The target was the cyanovirin-N domain-containing protein from unclassified Rotaria.

Target sequence: MSGFDRSSRDISLNGTILRATCKQADGTTDSHATLDLNSCIANINGKLVPRSGGNFAASCSQIRLHGTILSCMANGIDGNEVPAQINLSNFIANTDGELVPSE

Starting antibody Fv, numbered sequentially along each chain: VH: QVQLVQSGSELKKPGASVKVSCKASEYTYTTLVINWVKQAPGQGFEWMGWISSNGGMRTYAQGFTGRFVFSLDTSVSTAYLQISSLKAEDTATYYCANIGHFALLYWGQGTTVTVSS VL: DVVMTQTPPSLPVNPGEPASISCRSSQSVLNSNGVSYLHWYLQKPGQSPQLLIYKASNRASGVPDRFSGSGSGTDFTLKISWVEAEDVGVYFCSQTLQIPVTFGGGTKLEIK

The two are predicted to dock like this:
Amino acid sequence: MSGFDRSSRDISLNGTILRATCKQADGTTDSHATLDLNSCIANINGKLVPRSGGNFAASCSQIRLHGTILSCMANGIDGNEVPAQINLSNFIANTDGELVPSE
Amino acid sequence: QVQLVQSGSELKKPGASVKVSCKASEYTYTTLVINWVKQAPGQGFEWMGWISSNGGMRTYAQGFTGRFVFSLDTSVSTAYLQISSLKAEDTATYYCANIGHFALLYWGQGTTVTVSS
Amino acid sequence: DVVMTQTPPSLPVNPGEPASISCRSSQSVLNSNGVSYLHWYLQKPGQSPQLLIYKASNRASGVPDRFSGSGSGTDFTLKISWVEAEDVGVYFCSQTLQIPVTFGGGTKLEIK
Repeated sequence: MSGFDRSSRDISLNGTILRATCKQADGTTDSHATLDLNSCIANINGKLVPRSGGNFAASCSQIRLHGTILSCMANGIDGNEVPAQINLSNFIANTDGELVPSE
Repeated sequence: QVQLVQSGSELKKPGASVKVSCKASEYTYTTLVINWVKQAPGQGFEWMGWISSNGGMRTYAQGFTGRFVFSLDTSVSTAYLQISSLKAEDTATYYCANIGHFALLYWGQGTTVTVSS
Repeated sequence: DVVMTQTPPSLPVNPGEPASISCRSSQSVLNSNGVSYLHWYLQKPGQSPQLLIYKASNRASGVPDRFSGSGSGTDFTLKISWVEAEDVGVYFCSQTLQIPVTFGGGTKLEIK
């Protein structure tokens, strides 16, 4: 089950590196977890999708995080850039103190 | 090639409102994204933000979140900048621009708004 | 915000002479793809800006090859191999890697 934010705090973005303080499975121990979002998000013709090794930032600008919503200007199908976003909560889980993207 | 044509220059009194239009012609992209940029007399450029036809997404630069409103009419490929409660400091030329190569690629001709008592 | 600092603010040149304009950013504008999102514009007298150089070194369509851009990260240069009368105007650098988009203060190129 995704929704890492339900058991994590201090969620932030530095460049493409997602950071969070995640509770471990014991419910009491905290881990300072990181995930490079380039490893799990692709830009496909102006849409951000979960994808292993997707390297989304190479075709994006204005990358920012508000809550769990990642936003950017992404290179689109027509050769111009379009705004794009993806909700990280829909595919990233806290698995025993680690940030783990789905599949 | 995209061409951006803006409405004519305006002379306004403090406290009034103005609405600048920016019509995109020869626009064939599936998503229209229009940036707005302010240039005060004799000064450089200040990015105001952008508006998109993609779900009405928009972003305002800090300092432009109050009296400044972007809107878009996709049926005529026209973006609008509305400035309310005009102040003398709003005297400037306002440009619209599209995006390409992650740059402001094609610019409108500019609309000069003069706020004078 | 990424602050863009241009030098010089004014650049008088004789026709046929080279010109060089510097732009420095307060933070790196180098994207993870190895490309700097730094652009150069020219605003000729009474006209709207036109894109000259995008992504540090790429000439926009219709821009003469006497214009070139170089640099990466934080330090960038626009060069004009020989200045012509039509080059008069104000040159601006801009970065688009980070929000907000920011511009340099401009360099006014004038014919002596």

All structures and binding outcomes described here were computational predictions, and none was measured.

## Design 1

The first design put leucine in place of heavy Tyr29, which lay against target Asp78 and Asn80, and serine in place of light Asn31, which hydrogen-bonded to the backbone of target Ala57. It ranked far worse than the starting design and was discarded. Leucine only grazed target Asn80, and serine scarcely reached target Ala57. Both replacements may have been too short, although their effects could not be separated.

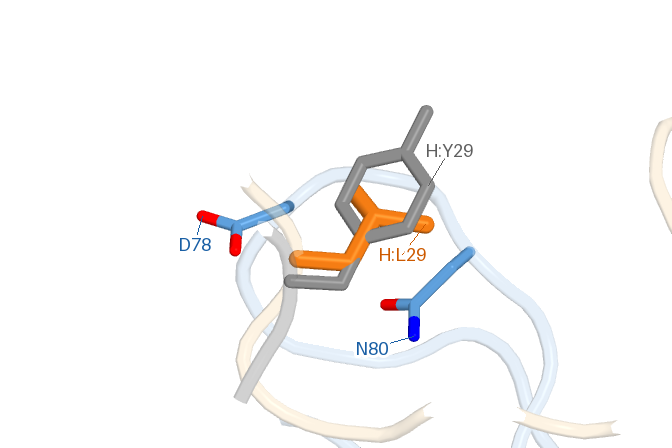
Leucine (orange) in place of heavy Tyr29 (gray), with target Asp78 and Asn80 (blue). Only one of the repeated predictions is pictured each time, with dashes for its possible hydrogen bonds; a bond that most other predictions lack is treated as absent in the text.

## Design 2

Phenylalanine in place of heavy Tyr29 removed just the hydroxyl from the ring beside target Asp78 and Asn80. This was predicted to weaken binding greatly, so tyrosine stayed. The complex could not be modelled reliably, but the result suggested that an aromatic ring alone was insufficient.

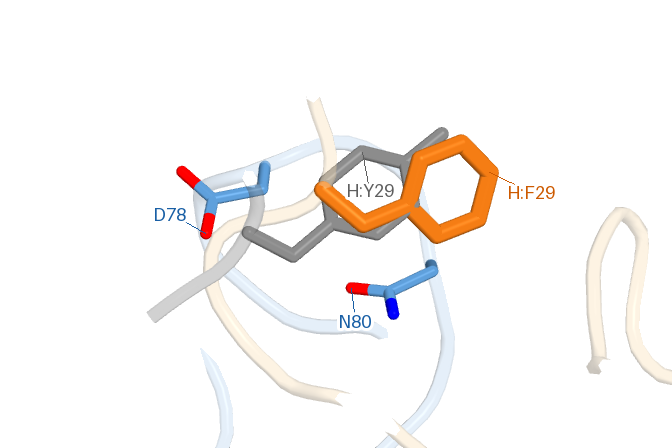
Phenylalanine in place of heavy Tyr29, overlaid on the earlier pose beside target Asp78 and Asn80.

## Design 3

Isoleucine in place of heavy Met57 accompanied leucine in place of light Tyr37. The methionine had touched target Pro83 and Gln85, while the tyrosine had met target Ser61 and hydrogen-bonded to the backbone of target Cys60. The pair scored far below the starting design and was dropped. Isoleucine found no stable contact, and leucine retained only target Ser61. Other contacts shifted, with both gains and losses, suggesting that the shorter, branched side chains altered the overall fit.

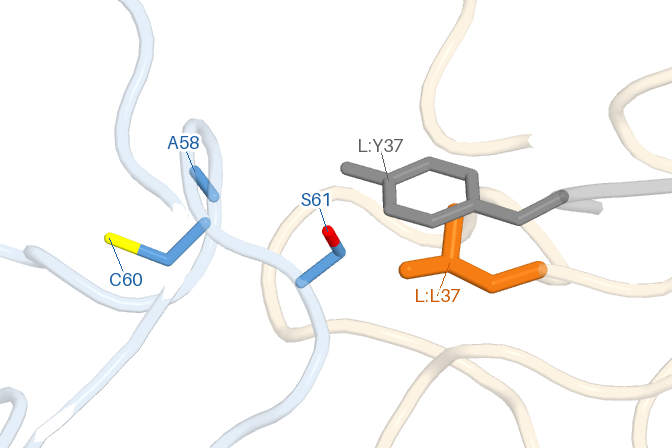
Leucine in place of light Tyr37, with target Ala58, Cys60 and Ser61.

## Design 4

Valine was tried in place of heavy Thr30, whose side chain and backbone both hydrogen-bonded to target Asp78. The change was computed to be highly unfavorable and was rejected. No dependable pose emerged. Because valine resembles threonine in shape but has a methyl where the hydroxyl was, losing a hydrogen bond to the carboxylate was the likely cause.

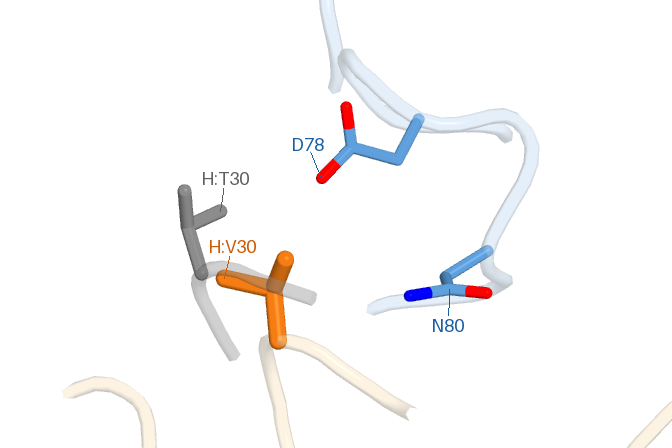
Valine in place of heavy Thr30, with target Asp78 and Asn80.

## Design 5

Glycine in place of light Ile99 removed a side chain that rested against target Gln62 and Arg64. The design scored about level with the start, and isoleucine was retained. Glycine formed a backbone-to-backbone hydrogen bond with target Ile63, while other bonds formed and broke across the interface. These exchanges may have offset the lost packing.

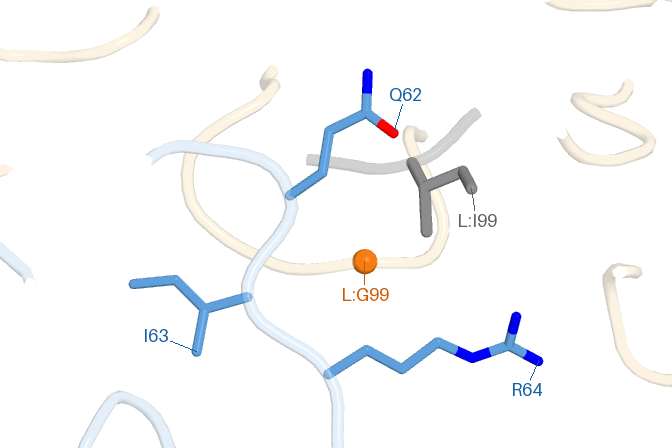
Glycine in place of light Ile99, with target Gln62, Ile63 and Arg64.

## Design 6

Lysine was introduced in place of heavy Gly100, a CDR-H3 residue whose backbone hydrogen-bonded to target Glu81. The change was predicted to strengthen binding, making this the best design so far. Lysine lay against target Gly79, although the glycine's bond disappeared, as did the bond from light Tyr37 to target Cys60. Added packing probably helped, and the positive charge may have suited nearby target Asp78 and Glu81, though no salt bridge was seen.

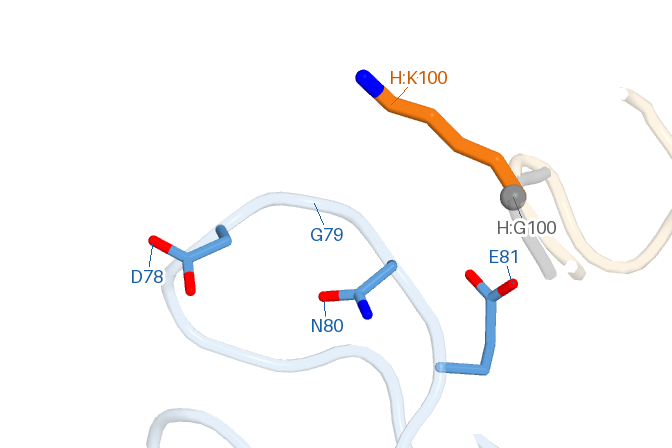
Lysine in place of heavy Gly100, with target Asp78, Gly79, Asn80 and Glu81.

## Design 7

Aspartate in place of heavy Asn54 was combined with histidine in place of heavy Phe102. The asparagine had hydrogen-bonded to the backbone of target Pro83. The phenylalanine had covered target Ser59, Cys60, Ser61 and Glu81, also bonding to the last through its backbone. The pair was expected to reduce affinity and was set aside. Aspartate made no lasting contact, while histidine gained hydrogen bonds to target Ser61 and Asn75. These apparently did not repay the lost bonds and hydrophobic packing.

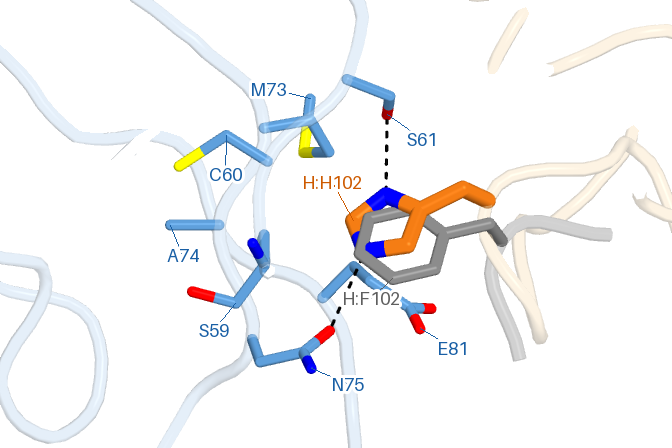
Histidine in place of heavy Phe102, with target residues including Ser59, Cys60, Ser61, Asn75 and Glu81.

## Design 8

This design had aspartate in place of light Asn31, which bonded to the backbone of target Ala57, and isoleucine in place of light Leu97, whose backbone paired with that of target Gln62. It ranked far worse than the best design so far and was abandoned. Its binding geometry was uncertain. One plausible cause was that charged aspartate, unlike asparagine, cannot donate a hydrogen bond to a backbone carbonyl.

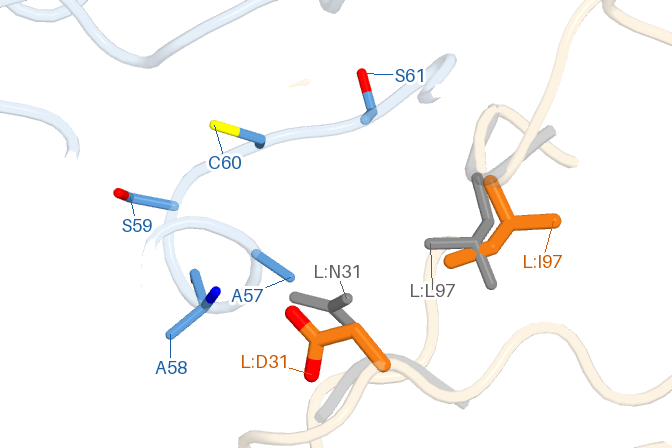
Aspartate in place of light Asn31 and isoleucine in place of light Leu97, overlaid on the earlier pose beside target Ala57 through Ser61.

## Design 9

Glycine in place of light Asn31 came with isoleucine in place of light Leu97, again altering the partners of target Ala57 and Gln62. The result scored below the best design so far and was not kept. Isoleucine preserved the backbone pairing, but glycine had no consistent target contact. Only light position 31 differed from Design 8, so having no side chain there appeared less costly than having a carboxylate.

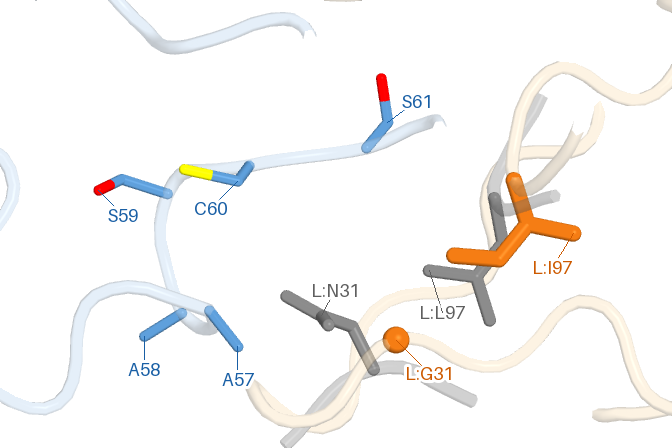
Glycine in place of light Asn31 and isoleucine in place of light Leu97, with target Ala57 through Ser61.

## Design 10

Aspartate in place of heavy Asn54, the hydrogen-bond partner of target Pro83, was paired with valine in place of light Ile99, which touched target Gln62 and Arg64. The combination was computed to be unfavorable and was dropped. Aspartate merely brushed target Pro83, and valine reached only target Gln62. Since light position 99 had tolerated glycine, the missing asparagine bond was the likelier cause, though it was not isolated.

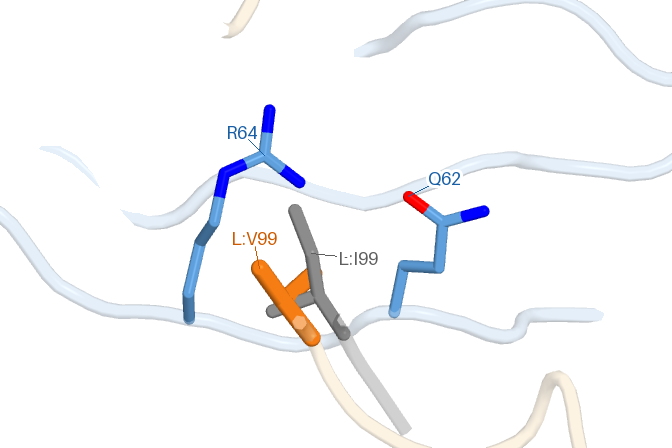
Valine in place of light Ile99, with target Gln62 and Arg64.

## Design 11

Next came alanine in place of heavy Thr59, which hydrogen-bonded to target Arg64, and tyrosine in place of heavy Phe102, which lay across target Ser59 through Ser61 and Glu81. Together they were predicted to weaken binding sharply, and neither was retained. Without a trustworthy pose, loss of the threonine bond could not be distinguished from possible crowding by the added hydroxyl.

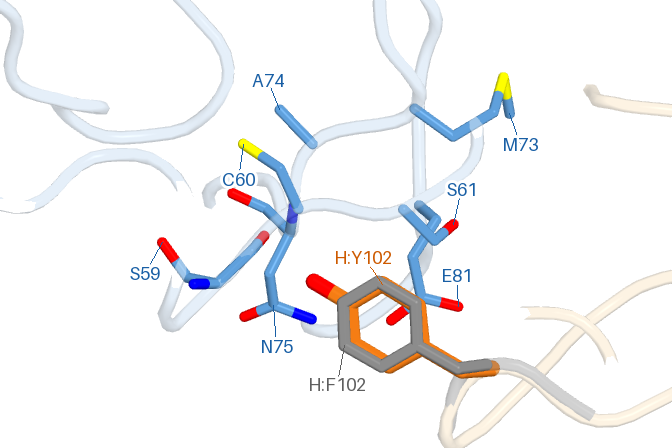
Tyrosine in place of heavy Phe102, overlaid on the earlier pose near target Ser59 through Ser61, Met73 through Asn75, and Glu81.

## Design 12

Isoleucine in place of heavy Thr31 accompanied tyrosine in place of heavy Asn54. The threonine had touched target Val82 and bonded through its backbone to target Asn80, and the asparagine had bonded to target Pro83. This design ranked worse, leaving Design 6 ahead. Isoleucine still met target Val82 but lost the backbone bond, and tyrosine hardly engaged target Pro83. Greater bulk seemed a poor substitute for those hydrogen bonds.

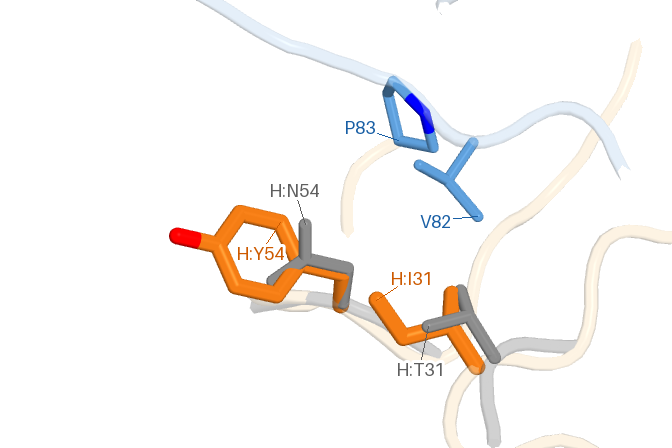
Isoleucine in place of heavy Thr31 and tyrosine in place of heavy Asn54, with target Val82 and Pro83.

## Design 13

Phenylalanine in place of light Asn31, the partner of target Ala57, was combined with asparagine in place of light Thr96, which skimmed target Ser61 and Gln62. The pair scored far below the best design so far and was discarded. The antibody could not be placed with confidence, so contacts offered no explanation.

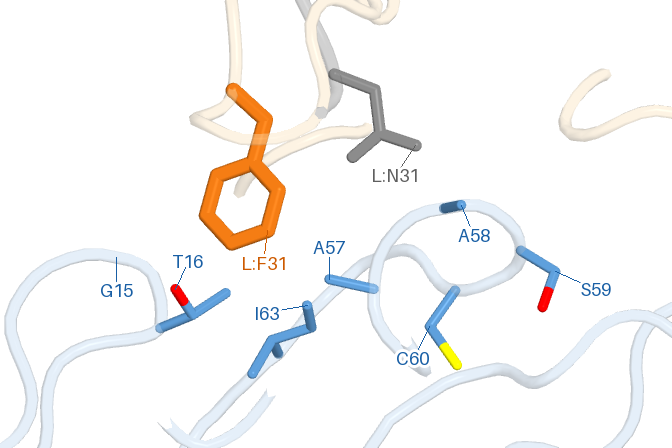
Phenylalanine in place of light Asn31, with target Gly15, Thr16, Ala57 through Cys60, and Ile63.

## Design 14

Threonine went in place of both heavy Ile99, which rested against target Glu81, and light Val101, which lightly touched target Gln62. These changes were expected to enhance affinity, and they joined heavy Lys100 in the best design so far. Each threonine hydrogen-bonded to its target neighbor. Backbone bonds also formed from heavy Lys100 to target Glu81 and from light Thr96 to target Gln62, while heavy Trp50, Thr59 and His101 lost hydrogen bonds. Hydroxyls probably suited these polar target side chains better than hydrocarbon did, but neither change could be credited alone.

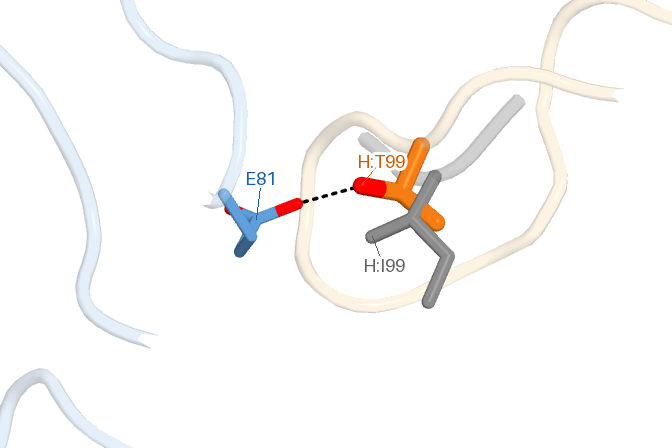
Threonine in place of heavy Ile99, with target Glu81.

## Design 15

Phenylalanine was now tried alone in place of light Asn31, which still bonded to the backbone of target Ala57. It was computed to be strongly unfavorable, so asparagine remained. The ring settled against target Ala57 and Ile63, but the hydrogen bond was gone, and light Asn33 lost its packing against target Ala58. Nonpolar contact apparently could not replace a well-positioned amide, consistent with the other variants at this position.

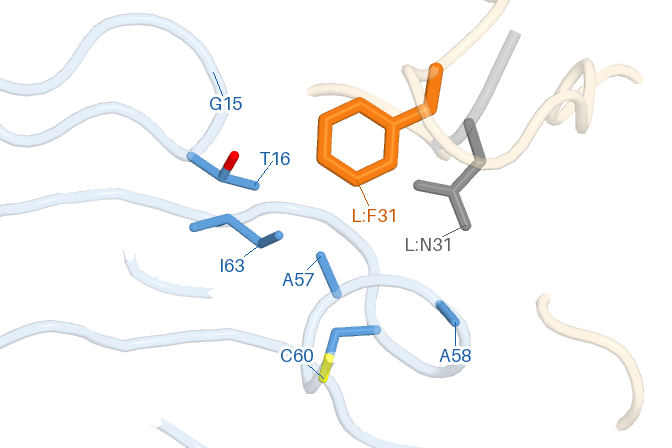
Phenylalanine in place of light Asn31, with target Gly15, Thr16, Ala57, Ala58, Cys60 and Ile63.

## Design 16

Isoleucine was placed in the light chain in place of Tyr37, which at this stage leaned on target Ser61. The change was expected to reduce affinity and was not adopted. Isoleucine made no sustained contact, and light Asn31 switched its bond from target Ala57 to Ala58. The tyrosine ring probably provided reach and helped to position CDR-L1.

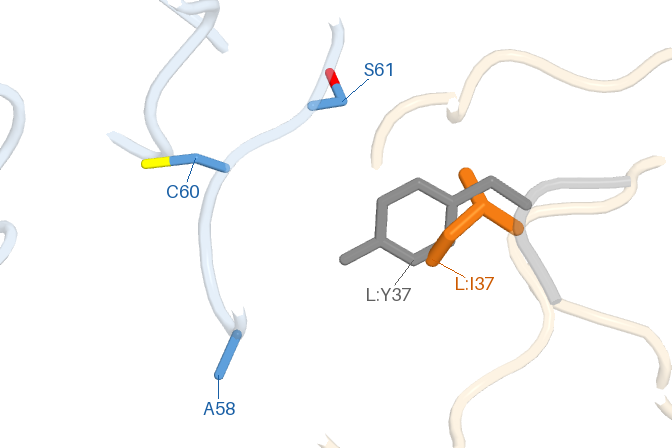
Isoleucine in place of light Tyr37, with target Ala58, Cys60 and Ser61.

## Design 17

Alanine in place of heavy His101, which only grazed target Gly79 and Glu81, was paired with glycine in place of light Asn31, the partner of target Ala57. The design ranked far worse than the best design so far and was rejected. Alanine gained a backbone bond to target Glu81, but glycine held no firm contact, and light Thr96 lost its bond to target Gln62. Losing the amide probably contributed, although the contacts did not clearly explain the size of the decline.

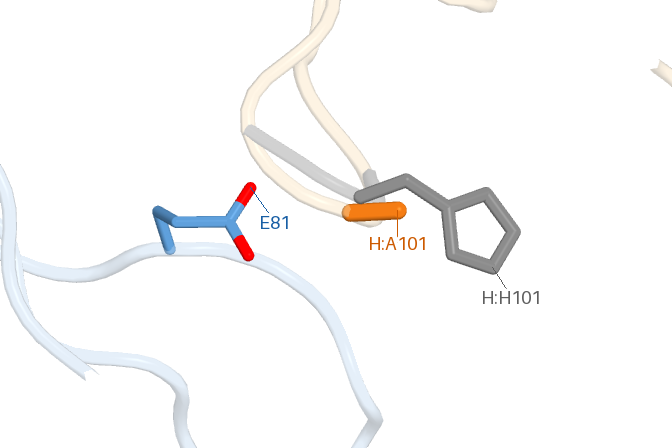
Alanine in place of heavy His101, with target Glu81.

## What the predictions favored

Design 14 was the best overall, ranking far better than the start with a confidently predicted interface. It carried lysine in place of heavy Gly100 and threonine in place of both heavy Ile99 and light Val101.

Final sequence: VH: QVQLVQSGSELKKPGASVKVSCKASEYTYTTLVINWVKQAPGQGFEWMGWISSNGGMRTYAQGFTGRFVFSLDTSVSTAYLQISSLKAEDTATYYCANTKHFALLYWGQGTTVTVSS VL: DVVMTQTPPSLPVNPGEPASISCRSSQSVLNSNGVSYLHWYLQKPGQSPQLLIYKASNRASGVPDRFSGSGSGTDFTLKISWVEAEDVGVYFCSQTLQIPTTFGGGTKLEIK

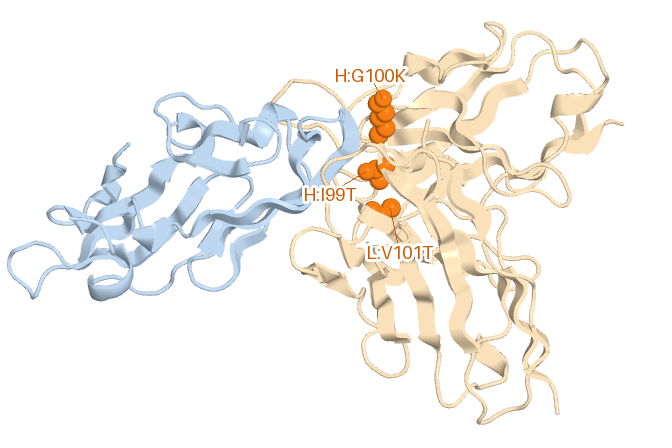
The final complex, with the target in pale blue, the antibody in pale orange and the changed side chains as orange spheres.

The predictions favored polar partners for target Glu81 and Gln62, supplied jointly by small hydroxyl side chains at heavy position 99 and light position 101. They also favored lysine at heavy position 100, alongside target Gly79. Hydrogen-bond donors were preferred at heavy Thr30, facing target Asp78, and at light Asn31, facing the backbone of target Ala57.

Aromatic packing came from heavy Tyr29 against target Asp78 and Asn80, light Tyr37 against target Ser61, and heavy Phe102 across target Ser59 through Ser61, Asn75 and Glu81. Heavy Trp50 covered target Met73 and Pro83 but was never varied. Keeping heavy Phe102 and Asn54 appeared prudent, although both were changed only in pairs, whereas light Ile99 could lose its side chain with little predicted effect.

The predictions argued against removing the hydroxyl of heavy Tyr29 or Thr30, exchanging the interface tyrosines for aliphatic residues, and replacing light Asn31 with a smaller, acidic or aromatic residue.